Designing a nanobody against Cas2

The target is the CRISPR-associated endoribonuclease Cas2 from the TACK group.

Target sequence: MQYILVYDVSEDDVRNKLRRLLEDYGAKRIQYSAFTAELEEPQLMEIMQKAERLLRGVNGSLIAIPVCSKDESKRISIGRRMEETTVF

Starting nanobody, numbered sequentially along the chain: QVQLVESGGGLVQPGGSLRLSCAASGSTFRIFSMGWYRQAPGEQRESVASMDAGGSTEYADSVKGRFTISRDNAKNTVALQMNSLKPEDTAVYYCHAGILKGFDLRTYWGQGTQVTVSS

Computed backbone of the complex, before any changes:
């Protein structure tokens, strides 16, 4: 299942750790705090469990939005994509 | 809406005991962890004790052997038994929880309860 993963975390160190967690599961960045990933439900639950540990003692959230492949292919973007900007 | 409600703070003499309680209320949700933090005036907020859904506990070194965290699953509560209290334990104690509702993971803080250890 495709997911859009969005987080809101004020602490820089925690936000960086959360980003690395998502990248370790093969997520691709689409904005500074937004990712897309192909995940099975057990993998998503592993992410949620690990993210909860990172969020202990801080204010934060991580939201997963399921998107079927057909609807994901209709994504509209305006401006410069983060992934394209960070390649070289 | 998930709400955390703390109780059990107060004034106690050195060597005394207090029991704090924190209850999570709201519709159906999954609690990943609940724990206690404290903040003394002029200090940074620090972790005191936590318990995850599997019952695994962690304690700050300064409270090990004196404080015990426990859970009541029927009431969605976590409690902190504080024994052998010292003046250094004087702080506002906060409940913190990581809660999943659907695919929405969020953290929640209680409003805090004052613990004062003084003669």
């Amino acid at each position: 299942m495709q997911y859009i993963l969005v987080y809101d975390v004020s602490e820089d160190d925690v936000r960086n750790k959360l980003r690395r967690l998502l990248e370790d599961y093969g997520a691709k960045r689409i904005q500074y705090s937004a990712f897309t990933a192909e995940l099975e439900e057990p993998q998503l639950m592993e992410i949620m469990q690990k993210a909860e540990r990172l969020l202990r003692g801080v204010n934060g959230s991580l939201i997963a939005i399921p998107v079927c492949s057909k609807d994901e292919s209709k994504r509209i973007s305006i401006g410069r994509r983060m992934e394209e900007t960070t390649v070289f | 809406q998930v709400q955390l409600v703390e109780s059990g703070g107060g004034l106690v003499q050195p060597g005394g005991s207090l029991r704090l309680s924190c209850a999570a209320s709201g519709s159906t949700f999954r609690i990943f962890s609940m724990g206690w933090y404290r903040q003394a005036p002029g200090e940074q907020r620090e972790s005191v004790a936590s318990m995850d859904a599997g019952g695994s506990t962690e304690y700050a070194d300064s409270v090990k052997g004196r404080f015990t965290i426990s859970r009541d699953n029927a009431k969605n509560t976590v409690a902190l038994q504080m024994n052998s209290l010292k003046p250094e334990d004087t702080a506002v104690y906060y409940c913190h929880a990581g809660i999943l509702k659907g695919f929405d993971l969020r953290t929640y803080w209680g409003q805090g309860t004052q613990v004062t250890v003084s003669s």

All structures and effects on binding described here come from computation rather than experiment.

What happens when the starting nanobody takes F103->Y, L105->E and T107->S together in CDR3? Predicted binding is greatly reduced, and the starting design remains the reference, the best design so far. The variant has no reliable modelled position on the target. The original L105 lies against target M48, A51, E52, L55 and L62, a mostly nonpolar patch where a charged glutamate would probably be costly, though this round cannot separate the three substitutions.

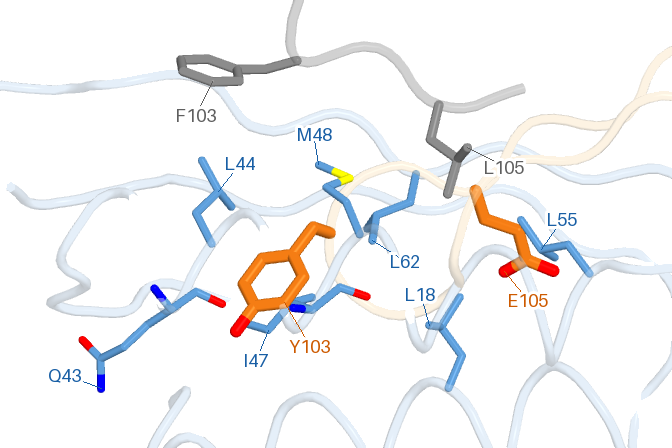
F103->Y and L105->E are overlaid on the earlier pose near target L44, M48, L55 and L62, with old side chains gray, new ones orange and target residues blue. Throughout, dashed lines are the polar contacts of just the one model drawn; the description keeps to bonds found in a majority of the models.

How does S50->Y in CDR2 fare? Predicted binding is improved, and this variant becomes the reference. Serine only grazes target R56, whereas tyrosine rests against it. An aromatic ring offers a broad face to arginine's long side chain and flat charged tip, which may explain the gain.

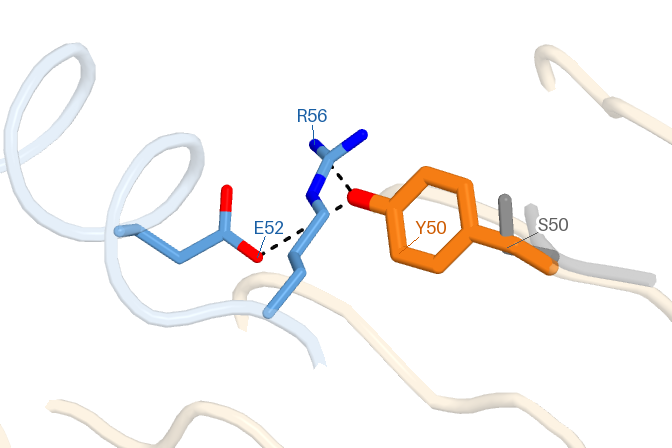
S50->Y is shown with target E52 and R56.

What does L105->Q in CDR3 do by itself? The calculation strongly disfavors it and cannot place the nanobody with confidence. Leucine contacts the patch around target A51, L55 and L62 while its backbone hydrogen-bonds to that of L62. Glutamine is uncharged but polar, so the result suggests that the site needs a hydrophobic side chain and that avoiding charge is not enough.

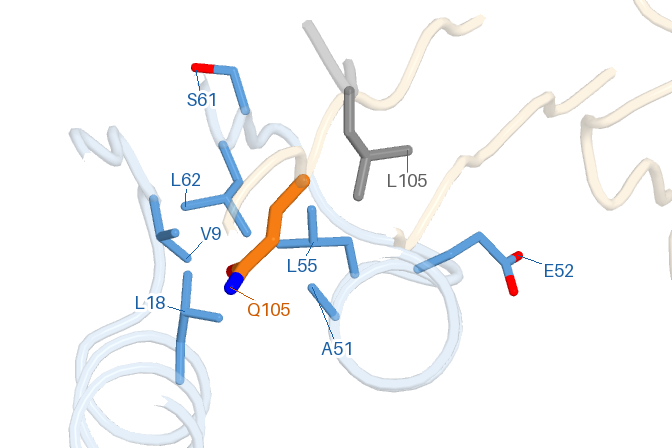
L105->Q is overlaid on the earlier pose among target A51, E52, L55 and L62.

In CDR1, what follows from S33->N? The variant ranks far worse than the reference. Asparagine keeps serine's hydrogen bond to target E52 and also presses against that residue. Binder H96 gains a hydrogen bond to the backbone of target G57, but binder F32, L100 and F103 lose contact with target M48, M45 and Y3, respectively. The larger side chain may nudge the neighboring loops out of place.

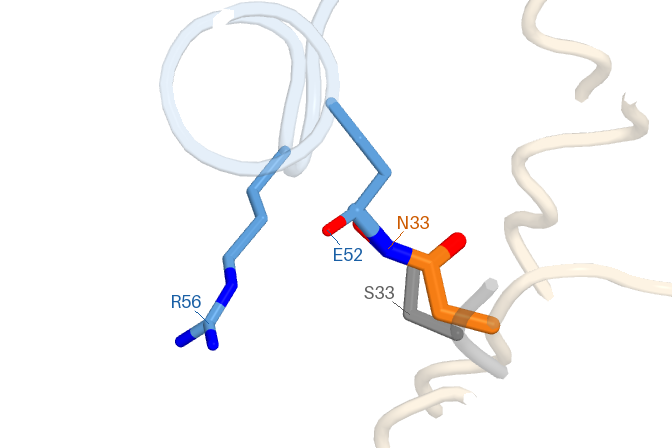
S33->N is shown with target E52 and R56.

And S33->T at the same position? It is predicted to destabilize the complex greatly. Threonine touches target E52 but does not make serine's hydrogen bond, despite having a hydroxyl. Together with the asparagine result, this suggests that the position needs both a small side chain and a well-aimed hydrogen bond.

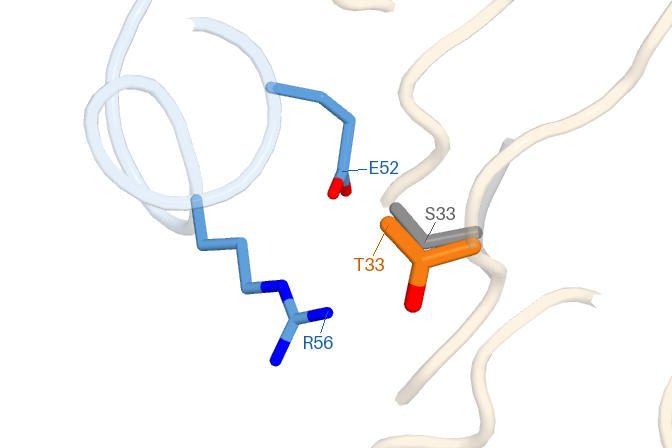
S33->T appears beside target E52 and R56.

What is the effect of combining L100->H, D104->S and L105->P in CDR3? Predicted binding is sharply reduced, and no dependable pose emerges. In the reference, L100 touches target M45 and M48, D104 touches target I63, and L105 pairs its backbone with target L62. Proline lacks the backbone NH used in such pairing and cannot reach as far as leucine. That makes it a plausible cause, though the other substitutions may contribute.

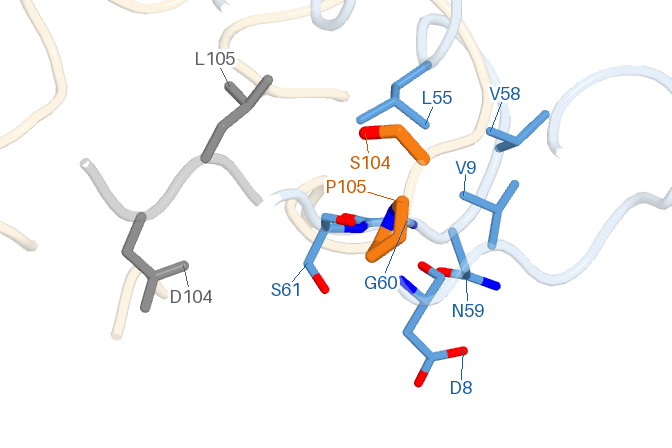
L105->P and D104->S are overlaid on the earlier pose near target L55, V58, G60 and S61.

How do F32->Y, Y50->W and R106->L, one in each CDR, perform together? They rank much worse, and the position of the nanobody becomes uncertain. The original F32 meets target M48, Q49 and E52, while Y50 meets target R56 and R106 meets target S61. Two rings grow and a positive charge disappears, but without a trustworthy structure the loss cannot be traced to any one change.

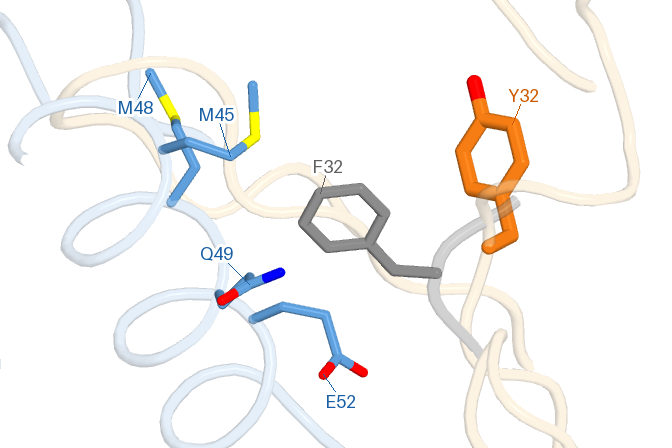
F32->Y is overlaid on the earlier pose beside target M45, M48, Q49 and E52.

What comes of F103->L in CDR3? The calculation favors it, so it joins Y50 in the new reference. Leucine gives up the ring's contact with target Y3 but keeps those with L44 and A64, along with the backbone hydrogen bonding to A64. Binder H96 also gains a hydrogen bond to the backbone of target G57. A smaller hydrophobic side chain may let the loop settle more comfortably.

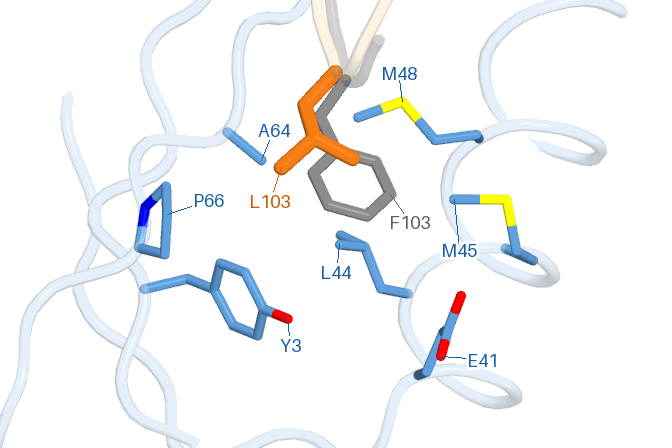
F103->L is shown with target Y3, L44, A64 and P66.

Next door, what does G102->L do? Predicted binding is reduced by a wide margin. Glycine has no lasting contact with the target, and leucine adds one with target M45, so the contacts do not explain the loss. Glycine can adopt backbone angles that strain other residues, and the loop may depend on that freedom.

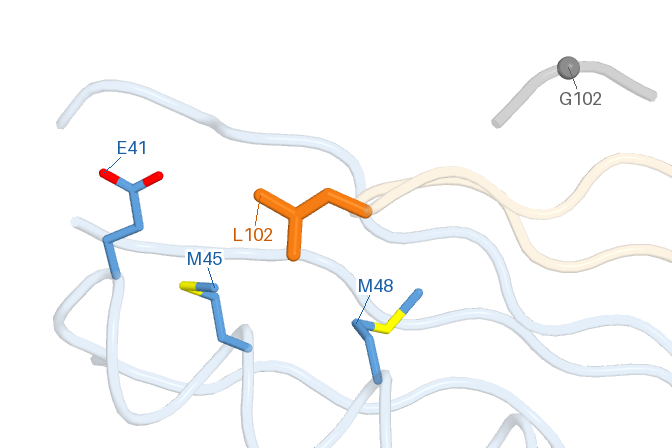
G102->L is shown near target E41, M45 and M48, with the earlier binder overlaid on the new pose.

How does F32->Y in CDR1 fare alone? It ranks worse than the reference. Tyrosine touches target M48, Q49 and E52 just as phenylalanine does, leaving no clear explanation in the contacts. Its added hydroxyl may be partly buried without a partner to repay the cost of leaving water.

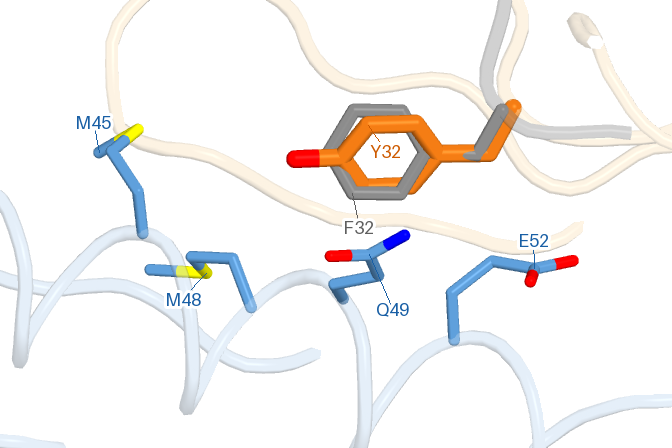
F32->Y appears with target M45, M48, Q49 and E52.

What happens with H96->F at the base of CDR3? The substitution is strongly disfavored by the calculation. Both rings lie against target R56 and G57, but only histidine hydrogen-bonds to the backbone of target G57 and V58. Phenylalanine has no ring nitrogens, so it probably covers polar groups in this target loop without satisfying them.

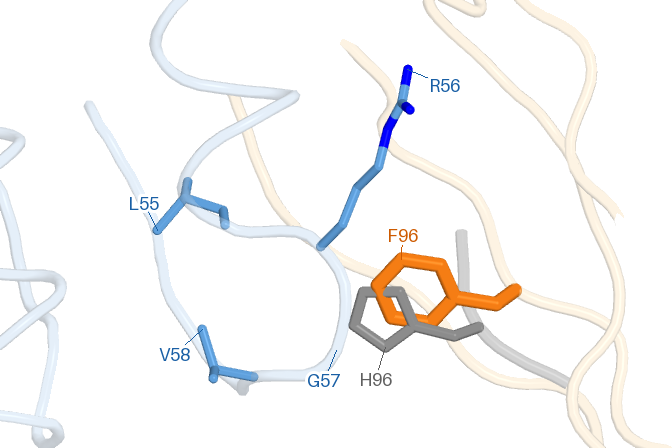
H96->F is shown with target L55, R56, G57 and V58.

What is the result of L103->I in CDR3? The variant ranks far below the reference. Isoleucine keeps the backbone pairing and contact with target A64, but leaves target L44 and meets I63 and I65 instead. It is the same size as leucine but branches closer to the backbone. That shape may keep it from reaching L44, which both leucine and phenylalanine touch.

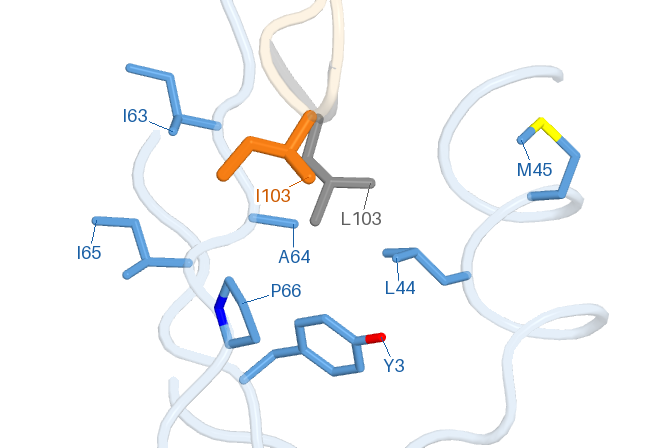
L103->I is shown with target L44, I63, A64 and I65.

How does the CDR3 combination of G102->L, R106->Q and T107->S turn out? It is predicted to destabilize the complex markedly, and the nanobody shifts on the target. L102 reaches target E41, L44 and M45, while Q106 only brushes target G60 and S61. S107 keeps the backbone pairing with target G60 but lacks threonine's side-chain hydrogen bonds to the backbone of V58 and G60.

Binder L100, Y108 and W109 make new contacts, while binder F32 loses its hold on target M48, Q49 and E52. Since G102->L is strongly disfavored alone, the part played by the other two substitutions remains unclear.

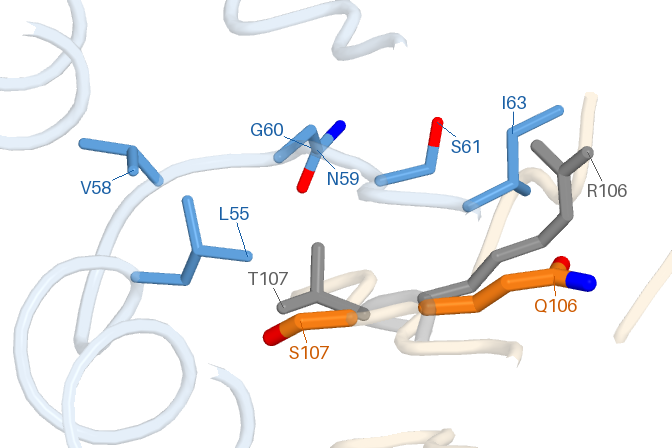
T107->S and R106->Q are shown with target V58, N59, G60 and S61.

What about F32->Q, D52->E and L100->F, spread across the three CDRs? Predicted binding is improved, and all three are carried into the new reference. Binder D52 hardly reaches target R56, whereas the longer glutamate lies against it and forms a salt bridge. Binder Q32 keeps only the contact with target E52. Binder F100 meets target M48 where leucine met M45, and binder L105 loses touch with M48. The salt bridge is an appealing explanation, but no substitution here is tested alone.

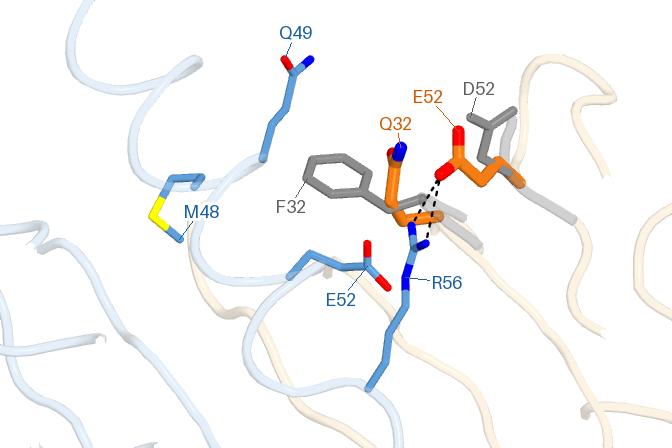
F32->Q and D52->E are shown with target M48, Q49, E52 and R56.

What does the binder's E52->W in CDR2 do? Predicted binding is severely reduced, with no convincing placement of the nanobody. Tryptophan cannot form glutamate's salt bridge with target R56, and its bulk may crowd a site already served by binder Y50. Lost charge, added size or both could be responsible.

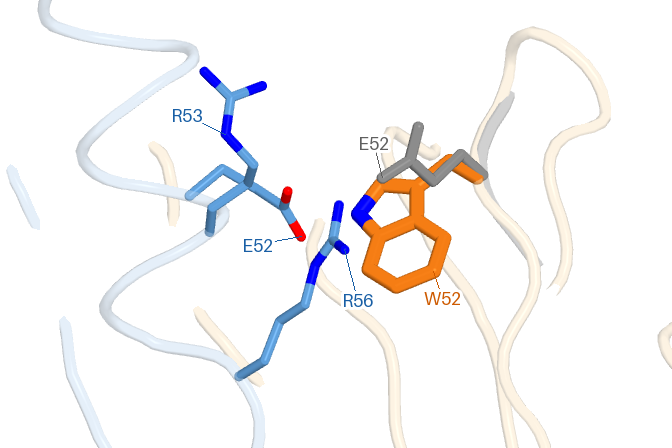
Binder E52->W is overlaid on the earlier pose near target E52, R53 and R56.

How do S33->A in CDR1 and F100->L and L105->M in CDR3 fare together? The calculation disfavors the combination. A33 touches target E52 but cannot make serine's hydrogen bond, and L100 only skims target M48. M105 keeps the backbone pairing with target L62 and touches M48 and E52, but loses leucine's side-chain contacts with A51, L55 and L62. Binder E52 gains a salt bridge with target R53, which apparently does not offset these losses.

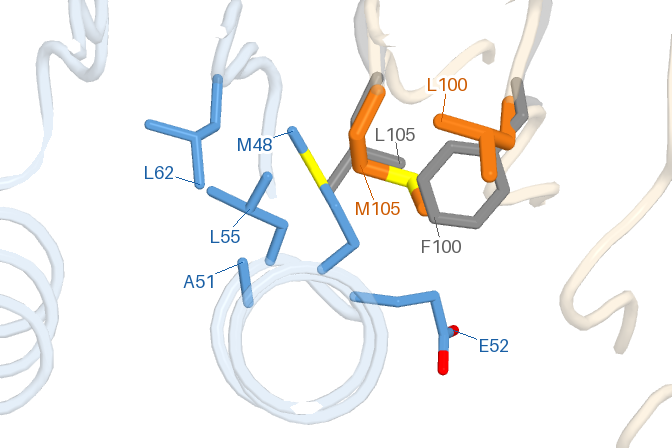
L105->M and F100->L are shown with target M48, A51, E52, L55 and L62.

What follows from D104->L in CDR3? Predicted binding is essentially unchanged, and the reference keeps aspartate. Both side chains lie against target I63. That a charged and a hydrophobic residue do about equally well suggests a partly exposed position where side-chain chemistry matters little.

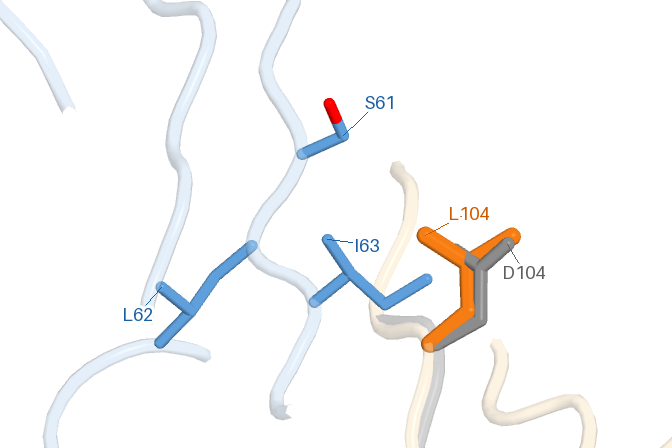
D104->L is shown with target S61, L62 and I63.

What happens when CDR3 takes F100->L, D104->L and T107->Q at once? The variant ranks far worse. L100 and L104 still touch target M48 and I63, respectively. Q107 still meets target L55, but threonine's hydrogen bonds to V58 and G60 vanish, including the backbone pairing. Binder H96 loses its grip on target G57, and binder E52 lies less closely against target R56 while gaining a salt bridge with R53. D104->L is neutral alone and the lost bonds point toward T107->Q, although F100->L may share the responsibility.

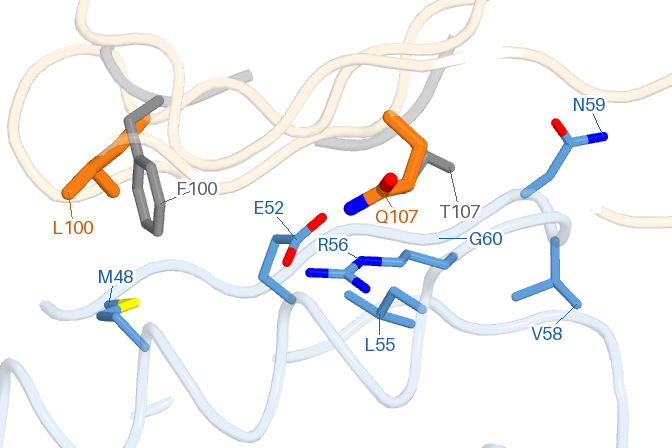
T107->Q and F100->L are shown with target M48, L55, V58 and G60.

The best design overall is the last reference, which carries F32->Q, S50->Y, D52->E, L100->F and F103->L. It ranks far better than the starting nanobody, and its interface is predicted with confidence.

Final sequence: QVQLVESGGGLVQPGGSLRLSCAASGSTFRIQSMGWYRQAPGEQRESVAYMEAGGSTEYADSVKGRFTISRDNAKNTVALQMNSLKPEDTAVYYCHAGIFKGLDLRTYWGQGTQVTVSS

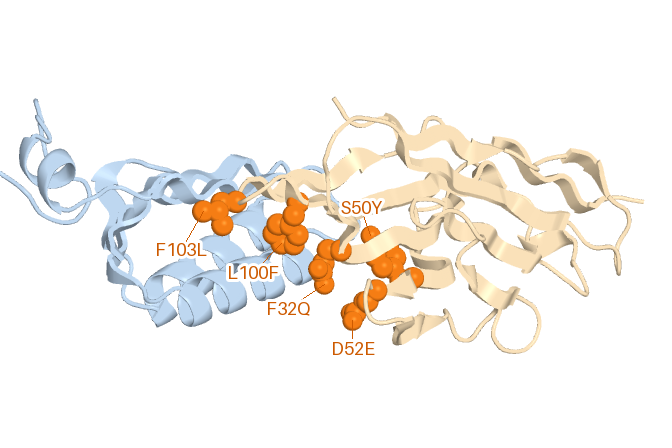
The final complex shows the target in pale blue and the binder in pale orange, with side chains that differ from the start as orange spheres.

For this target, the predictions favor a CDR3 that runs alongside the target strand, with binder positions 103, 105 and 107 pairing their backbones with target A64, L62 and G60. They favor leucine at 103, reaching target L44, and leucine at 105, covering target A51, L55 and L62. Glycine is preferred to leucine at binder position 102, while 104 accepts either aspartate or leucine.

Around the target loop from R56 to G60, the favored design supplies precise polar partners. Binder H96, T107 and framework Y37 hydrogen-bond to the target backbone, and binder Y50 and E52 meet target R56 with an aromatic ring and a negative charge. A small serine at binder position 33 hydrogen-bonds to target E52. Binder Q32 and F100 belong to the best design, though their individual value is unresolved.

The predictions argue against a polar residue at binder position 105, branching near the backbone at 103, larger side chains at 33, tyrosine at 32, tryptophan at 52 and a ring that cannot hydrogen-bond at 96. Replacing T107 also looks risky, although that evidence comes only from combined substitutions.